# Reading a binder interface: a minibinder against NapD

The target is the chaperone NapD from Coriobacteriia, or possibly one domain of it. Its site combines exposed beta strands with neighbouring helical segments, and the binder is an 87-residue miniprotein.

Target sequence: MSDENLSMNDEPVVISSLVVETVSGKTAAVAADLAAREGVEVHETQGHKLVVTIEAATTGASHAVASGFAAVPGVTGVNLVYCNFEDEFAGR

Starting binder sequence: SVRIIYREDDAKNKKEALVLDGKGRVRVRIELRRIGKDRYRITAYDENGNVLMEQEFVAKTERERAMVIRLFRFNAMMYARILAAQQ

Folding the sequences together gives this model.
Amino acid sequence: MSDENLSMNDEPVVISSLVVETVSGKTAAVAADLAAREGVEVHETQGHKLVVTIEAATTGASHAVASGFAAVPGVTGVNLVYCNFEDEFAGR
Amino acid sequence: SVRIIYREDDAKNKKEALVLDGKGRVRVRIELRRIGKDRYRITAYDENGNVLMEQEFVAKTERERAMVIRLFRFNAMMYARILAAQQ
């Protein structure tokens, strides 16, 4: 069950790539907060910006996760730079 | 309260999102501009005109162009949400 091989009826995995901007003194704390979230990986820190990916079942779920970053103390920007998705493609 | 005003200028190949604080001051301006045949740029500016973030995209199909527009709107919404959370 938990290690299912991909079949034609599985939902596609939605991968979103983001750049998260932070207050410079809070970058490490923000990185730790984000990395603890389900489906979220912090790949790189460049100064006060973080390269982050979100893996979720749907585009809506990915956007909900990204939207939650707005409440993290020290976050000053959340910029989606890539998303591979059927929900967004449908013109919503 | 924080709000977003969207503007379009098709003659200049430009869409804008203005993020306003509760006093009506523009705190962030996000611009989506077509800069070539299949090339687009999203730029966010602070209230002093400094670039906060800038990205370029290649979008050759209607599907890809629709995606770029959605990224633009999402990023504008995120600046508004962040500003609102800090009020």

The binder lays its helix across target residues H63 to A70 and V75 to L80, while its fifth strand meets target V19, K49, N79 and V81. All structures and mutation effects here come from computation, not from laboratory measurement. Each mutant is made from, and compared with, the working design, meaning the best design so far.

## 1. R to Y at position 70

R70, on the binder helix, rests against target E88 and forms a salt bridge with it. Is binding lost with tyrosine here?

Result: No, predicted binding improves, and the mutation is carried forward. Y70 leaves target E88 for L80, and binder R63 gains a salt bridge to target D87. Covering a hydrophobic leucine with an aromatic ring may be worth more than the original charge pair.

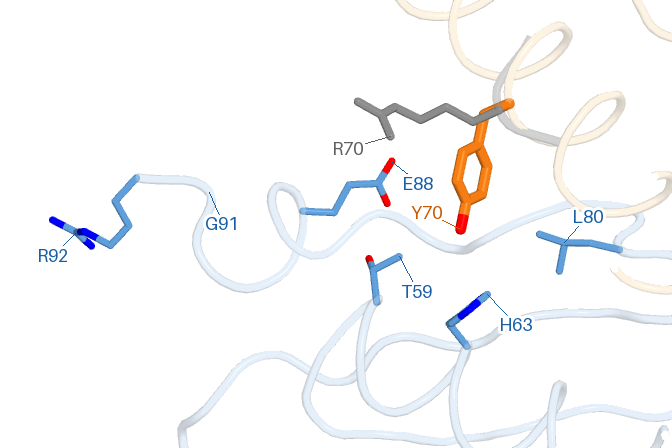
R to Y at position 70, with the old side chain in gray, the new one in orange, and target residues including L80 and E88 in blue. Here and below, any dashes link polar atoms that lie close in one sampled model; some don't hold up in repeat predictions, and the text doesn't count them.

## 2. M to I at position 78

Binder M78 reaches from the helix to target A66, S67 and V78. Is the isoleucine mutant worse at binding than the working design?

Result: Yes, it is predicted to be far worse, so methionine stays. I78 still touches target S67 and V78 but misses A66, and the salt bridge from binder R63 disappears. Isoleucine is shorter and branches near the backbone, so it probably cannot fill the same space.

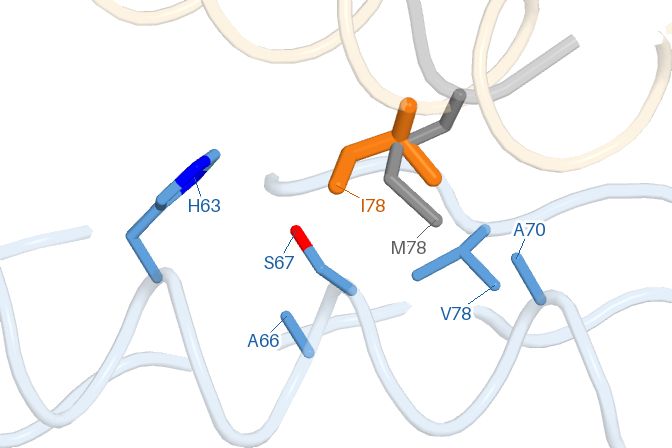
M to I at position 78, beside target A66, S67 and V78.

## 3. F to Y at position 57 and M to D at position 77

F57, on the binder's fifth strand, only grazes target V81, and M77, on its helix, has no lasting target contact. What is the effect of this pair on binding?

Result: Positive, by prediction, and both mutations join the working design. D77 hydrogen-bonds to target H63, while Y57 brushes target L80 and V81. Binder Y70, F74 and M78 pick up target T59, L18 and H63 respectively, though binder L52 and Y79 give up some contacts. The new hydrogen bond may help, but neither mutation is tested alone.

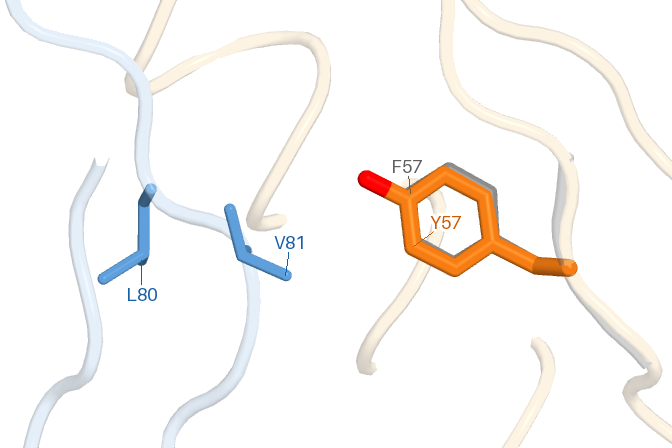
F to Y at position 57 near target L80 and V81, with the old binder laid onto the new pose.

## 4. Y to K at position 70

Binder Y70 now lies against target T59 and L80. Is binding lost with lysine in its place?

Result: Yes, modelled binding declines, and tyrosine stays. K70 finds no stable partner, and binder D77 loses its hydrogen bond to target H63, although some contacts return elsewhere. A flexible, charged chain seems a poor substitute for a ring over the target's leucine.

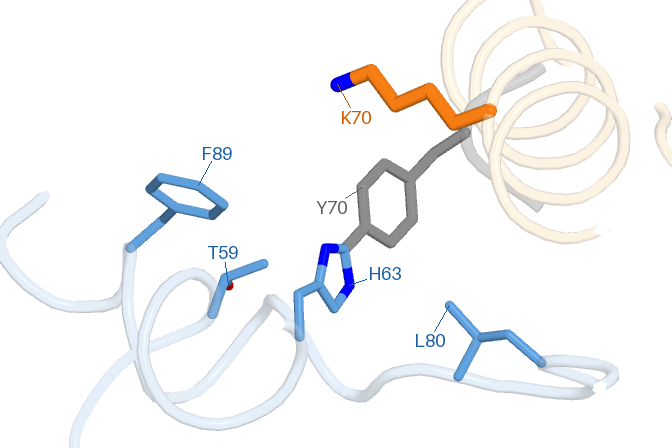
Y to K at position 70, with target T59, H63, L80 and F89.

## 5. R to H at position 63 and I to E at position 82

Near opposite ends of the binder helix, R63 forms a salt bridge with target D87, and I82 nestles among target A70, V75, T76 and G77. Is this double mutant worse at binding than the working design?

Result: Yes, far worse in the prediction, and it is set aside. Binder H63 hydrogen-bonds to target D87 and touches F85, but E82 retains only target T76. A charge in this largely nonpolar patch is probably costly, though the lost salt bridge may also contribute.

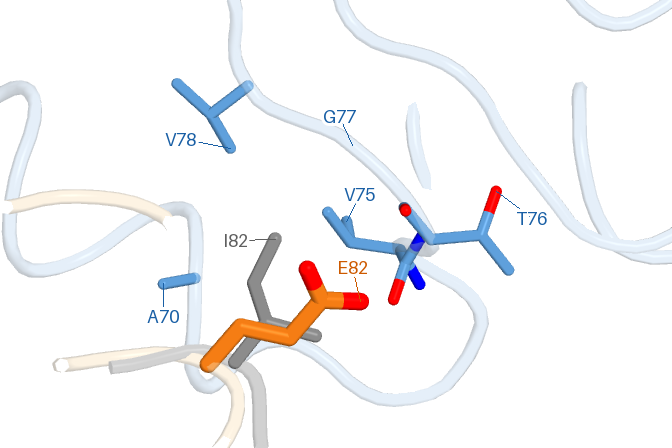
I to E at position 82, with target A70, V75, T76 and G77.

## 6. R to K at position 81

R81, on the binder helix, leans on target S67 and hydrogen-bonds to it. What is the effect of lysine on binding?

Result: Neutral, as computed, and the working design keeps arginine. K81 still touches target S67 but makes no hydrogen bond, which suggests that this bond adds little.

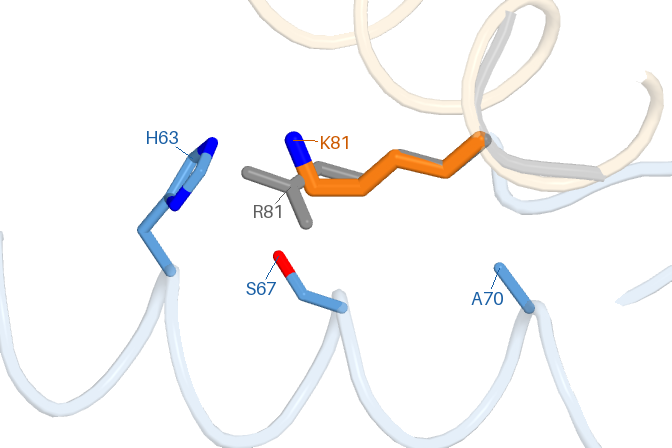
R to K at position 81, near target H63, S67 and A70.

## 7. Y to I at position 70

The ring of binder Y70 covers target T59 and L80. Is binding lost with isoleucine?

Result: Yes, predicted binding falls sharply, so tyrosine remains. I70 touches target F89 instead of T59 and L80. Hydrophobic character alone appears insufficient, perhaps because a short, branched side chain lacks the ring's reach and flat face.

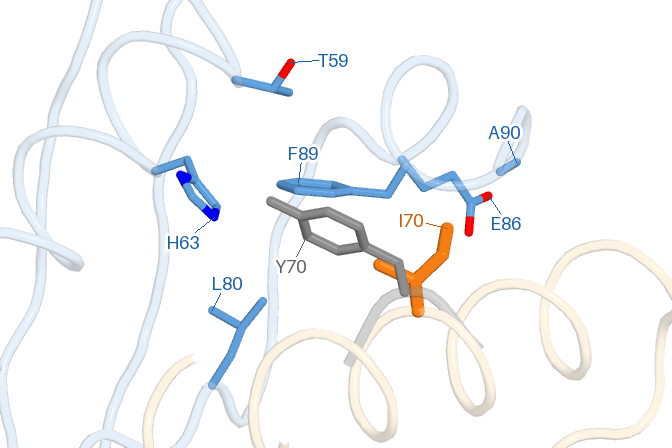
Y to I at position 70, with target T59, L80 and F89.

## 8. I to E at position 69 and I to T at position 82

On the binder helix, I69 makes no consistent target contact, while I82 sits against target A70, V75, T76 and G77. Is this mutant worse at binding than the working design?

Result: No, the predictions are comparable, and neither mutation is adopted. E69 stays out of the interface. T82 keeps target A70, V75 and T76 and hydrogen-bonds to the T76 backbone, while contacts elsewhere are both gained and lost. Threonine branches at its beta carbon, as isoleucine does, which may preserve the fit.

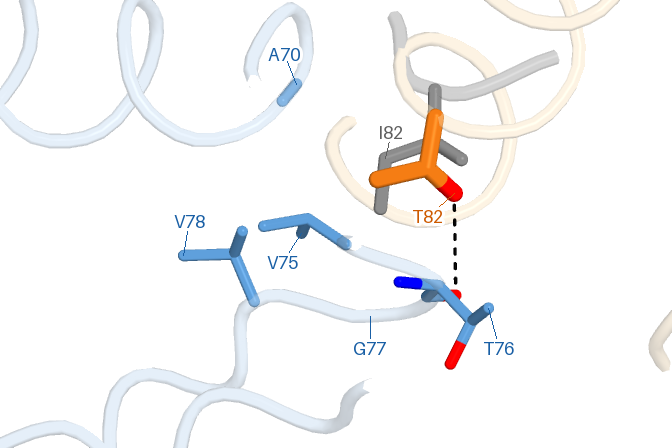
I to T at position 82, beside target A70, V75 and T76.

## 9. M to V at position 78

Binder M78 fits among target H63, A66, S67 and V78. What is the effect of valine on binding?

Result: Negative, with a large predicted loss, so methionine is retained. The valine reaches only target V78, and binder R63, F74 and I82 also lose contacts. As with isoleucine here, a short, branched side chain probably leaves the space between the target's helix and strand underfilled.

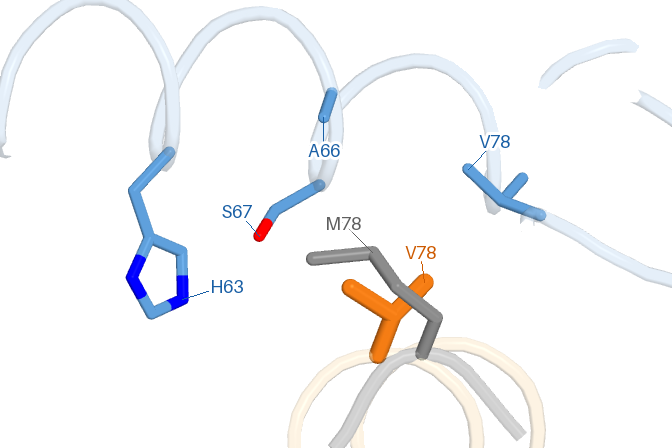
M to V at binder position 78, with target H63, A66, S67 and V78.

## 10. Y to M at position 70 and N to Q at position 75

Binder Y70 touches target T59 and L80. Further along the helix, N75 rests on target N79 and hydrogen-bonds to the L80 backbone. Is binding lost with both mutated?

Result: Yes, computed binding declines, and neither is kept. M70 has no steady partner. The longer Q75 hydrogen-bonds to target N79 and to the backbone of V78 instead of L80. Losing the ring could explain the decline, but the shifted bond may matter too.

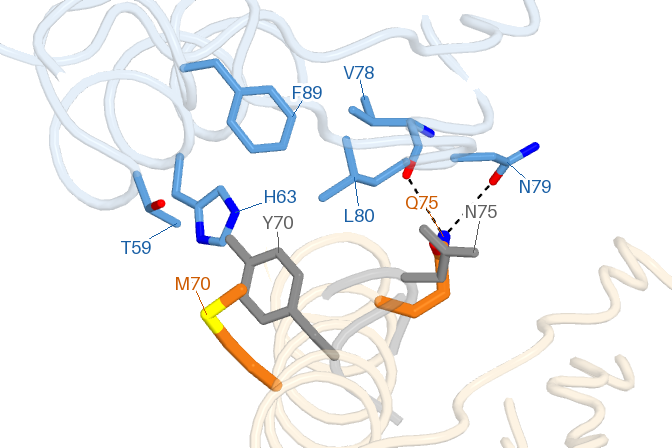
Y to M at position 70 and N to Q at position 75, with target T59, V78, N79 and L80.

## 11. Y to Q at position 70

Glutamine puts a neutral, polar chain where binder Y70 meets target T59 and L80. Is this mutant worse at binding than the working design?

Result: Yes, it is expected to be worse, and tyrosine stays. Q70 merely skims target F85, while binder R63 and F74 lose target D87 and L18 respectively. The likely shortcoming is again the missing aromatic surface.

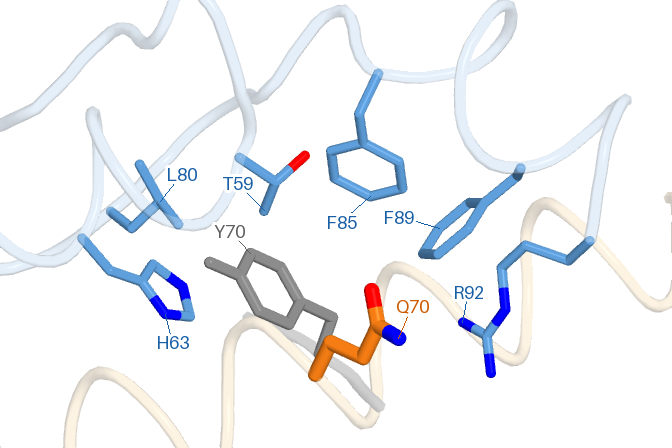
Y to Q at position 70, with target T59, L80 and F85.

## 12. L to M at position 71

L71, on the binder helix, presses against target L80 and V81. What does methionine do to binding?

Result: Positive is the prediction, and M71 enters the working design. It touches the same residues, but binder N75 gains a hydrogen bond to target N79, and binder M53 and Y79 regain target V19 and G77 respectively. The unbranched chain may let its neighbours settle more closely onto the target's strands.

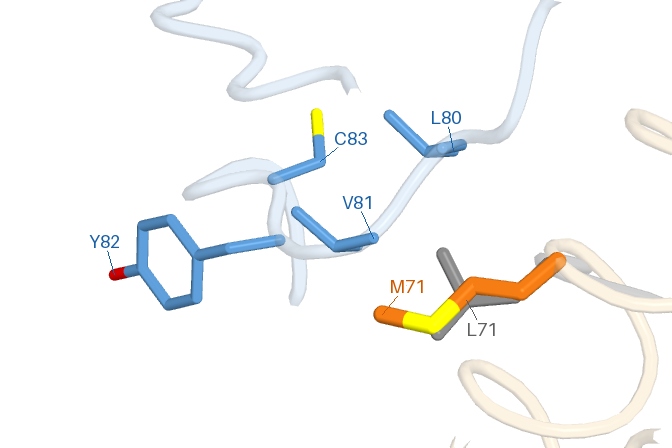
L to M at position 71, beside target L80, V81, Y82 and C83.

## 13. Q to I at position 55 and M to L at position 71

Q55, on the binder's fifth strand, touches target V81, and binder M71 touches target L80 and V81. Is binding lost with this pair of mutations?

Result: Yes, predicted binding declines, so Q55 and M71 remain. The new residues keep the same partners, but binder M53 loses target V19, and binder N75 loses its hydrogen bond to target N79. This largely reverses the previous mutant's gains, so leucine may be enough to explain the decline. The effect of I55 is unresolved.

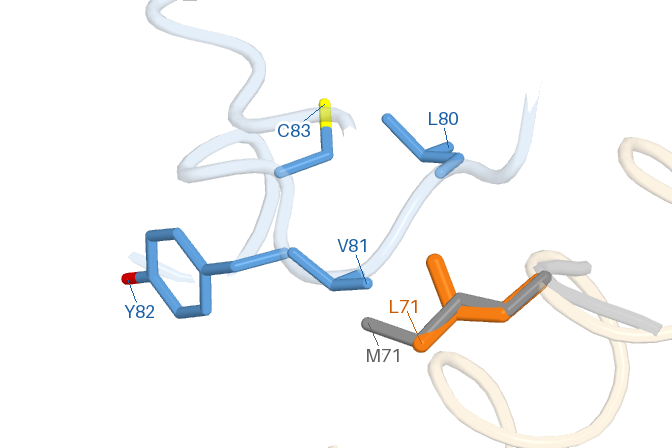
M to L at position 71, beside target L80, V81, Y82 and C83.

## 14. D to E at position 77 and I to L at position 82

Binder D77 hydrogen-bonds to target H63, and binder I82 contacts target A70, V75, T76 and G77. Is this double mutant worse at binding than the working design?

Result: Yes, it is modelled as far worse and is dropped. Both new residues keep their partners, so their own contacts do not explain the loss. Elsewhere, the hydrogen bonds from binder N75 to target N79 and from binder Y79 to target E21 disappear. Leucine's different branching might displace the helix, but E77 cannot be excluded as a cause.

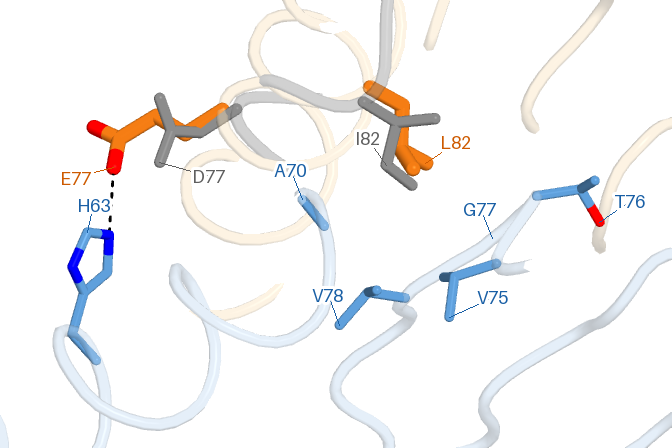
I to L at position 82 and D to E at position 77, with target H63, A70, V75 and T76.

## 15. D to Q at position 77

Binder D77 offers a charged hydrogen-bond partner to target H63. What is the effect of glutamine on binding?

Result: Neutral, according to the prediction, and aspartate stays. Q77 also hydrogen-bonds to target H63, so a negative charge seems unnecessary here.

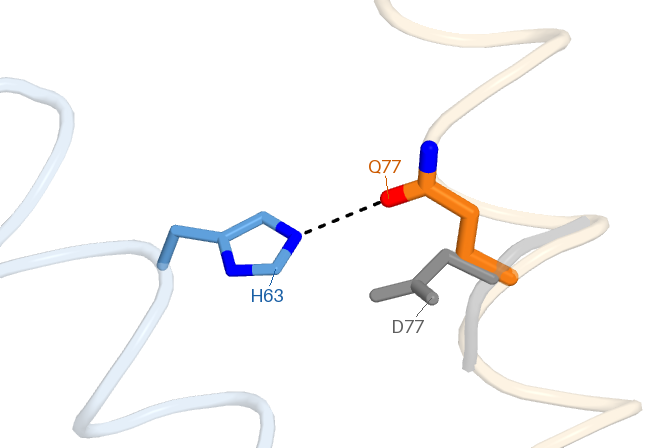
D to Q at position 77, next to target H63.

## 16. I to Y at position 82

Binder I82 occupies the patch formed by target A70, V75, T76 and G77. Is binding lost with tyrosine?

Result: Yes, computed binding drops steeply, and isoleucine is retained. The tyrosine keeps only target V75 and T76. Binder A85 gains target A71, but the hydrogen bonds from binder N75 to target N79 and from binder Y79 to target E21 are lost. The ring is probably too bulky for this patch.

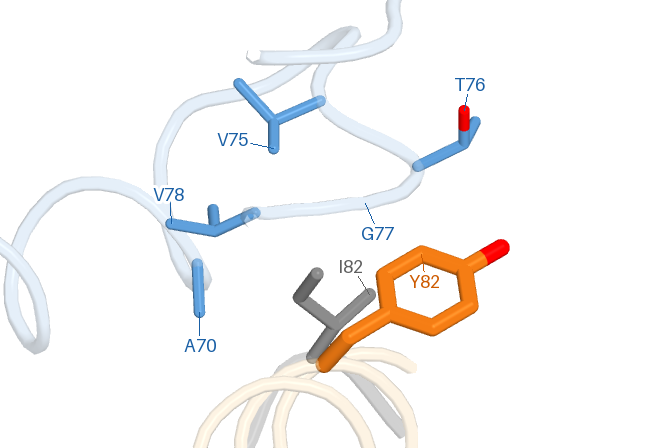
I to Y at binder position 82, with target A70, V75, T76 and G77.

## What NapD wants from a binder

The best design overall is mutant 12, which carries Y57, Y70, M71 and D77. It is predicted to bind far better than the start, and its interface is modelled with confidence.

Final binder sequence: SVRIIYREDDAKNKKEALVLDGKGRVRVRIELRRIGKDRYRITAYDENGNVLMEQEYVAKTERERAMVIYMFRFNADMYARILAAQQ

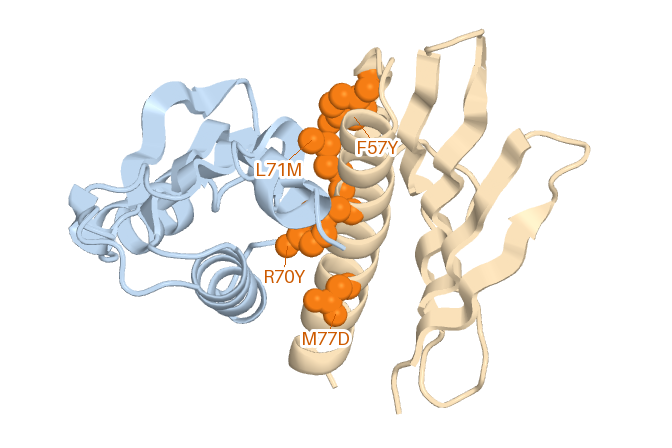
The final complex, with the target in pale blue, the binder in pale orange, and side chains that differ from the start as orange spheres.

The predictions favor a binder helix whose hydrophobic face has a particular shape at each position. Position 70 does best with tyrosine, which in the final model lies against target L80, F85 and F89. Methionine is preferred to leucine at 71, and strongly preferred to isoleucine or valine at 78. Position 82 appears to suit a compact, beta-branched residue, either isoleucine or possibly threonine. Binder F74 sits centrally on target L18, H63, A66 and L80, though no mutant tests it.

Around this core, the favored models keep hydrogen bonds from binder N75 to target N79 and the L80 backbone, and from binder Y79 to target E21 and N79. Binder R63 pairs with target D87, and either aspartate or glutamine at binder position 77 can serve target H63.

The predictions argue against giving up the ring at 70, shortening the side chain at 78, or adding bulk at 82. Glutamate and leucine at 82 also look unfavorable, although each is seen only alongside another mutation.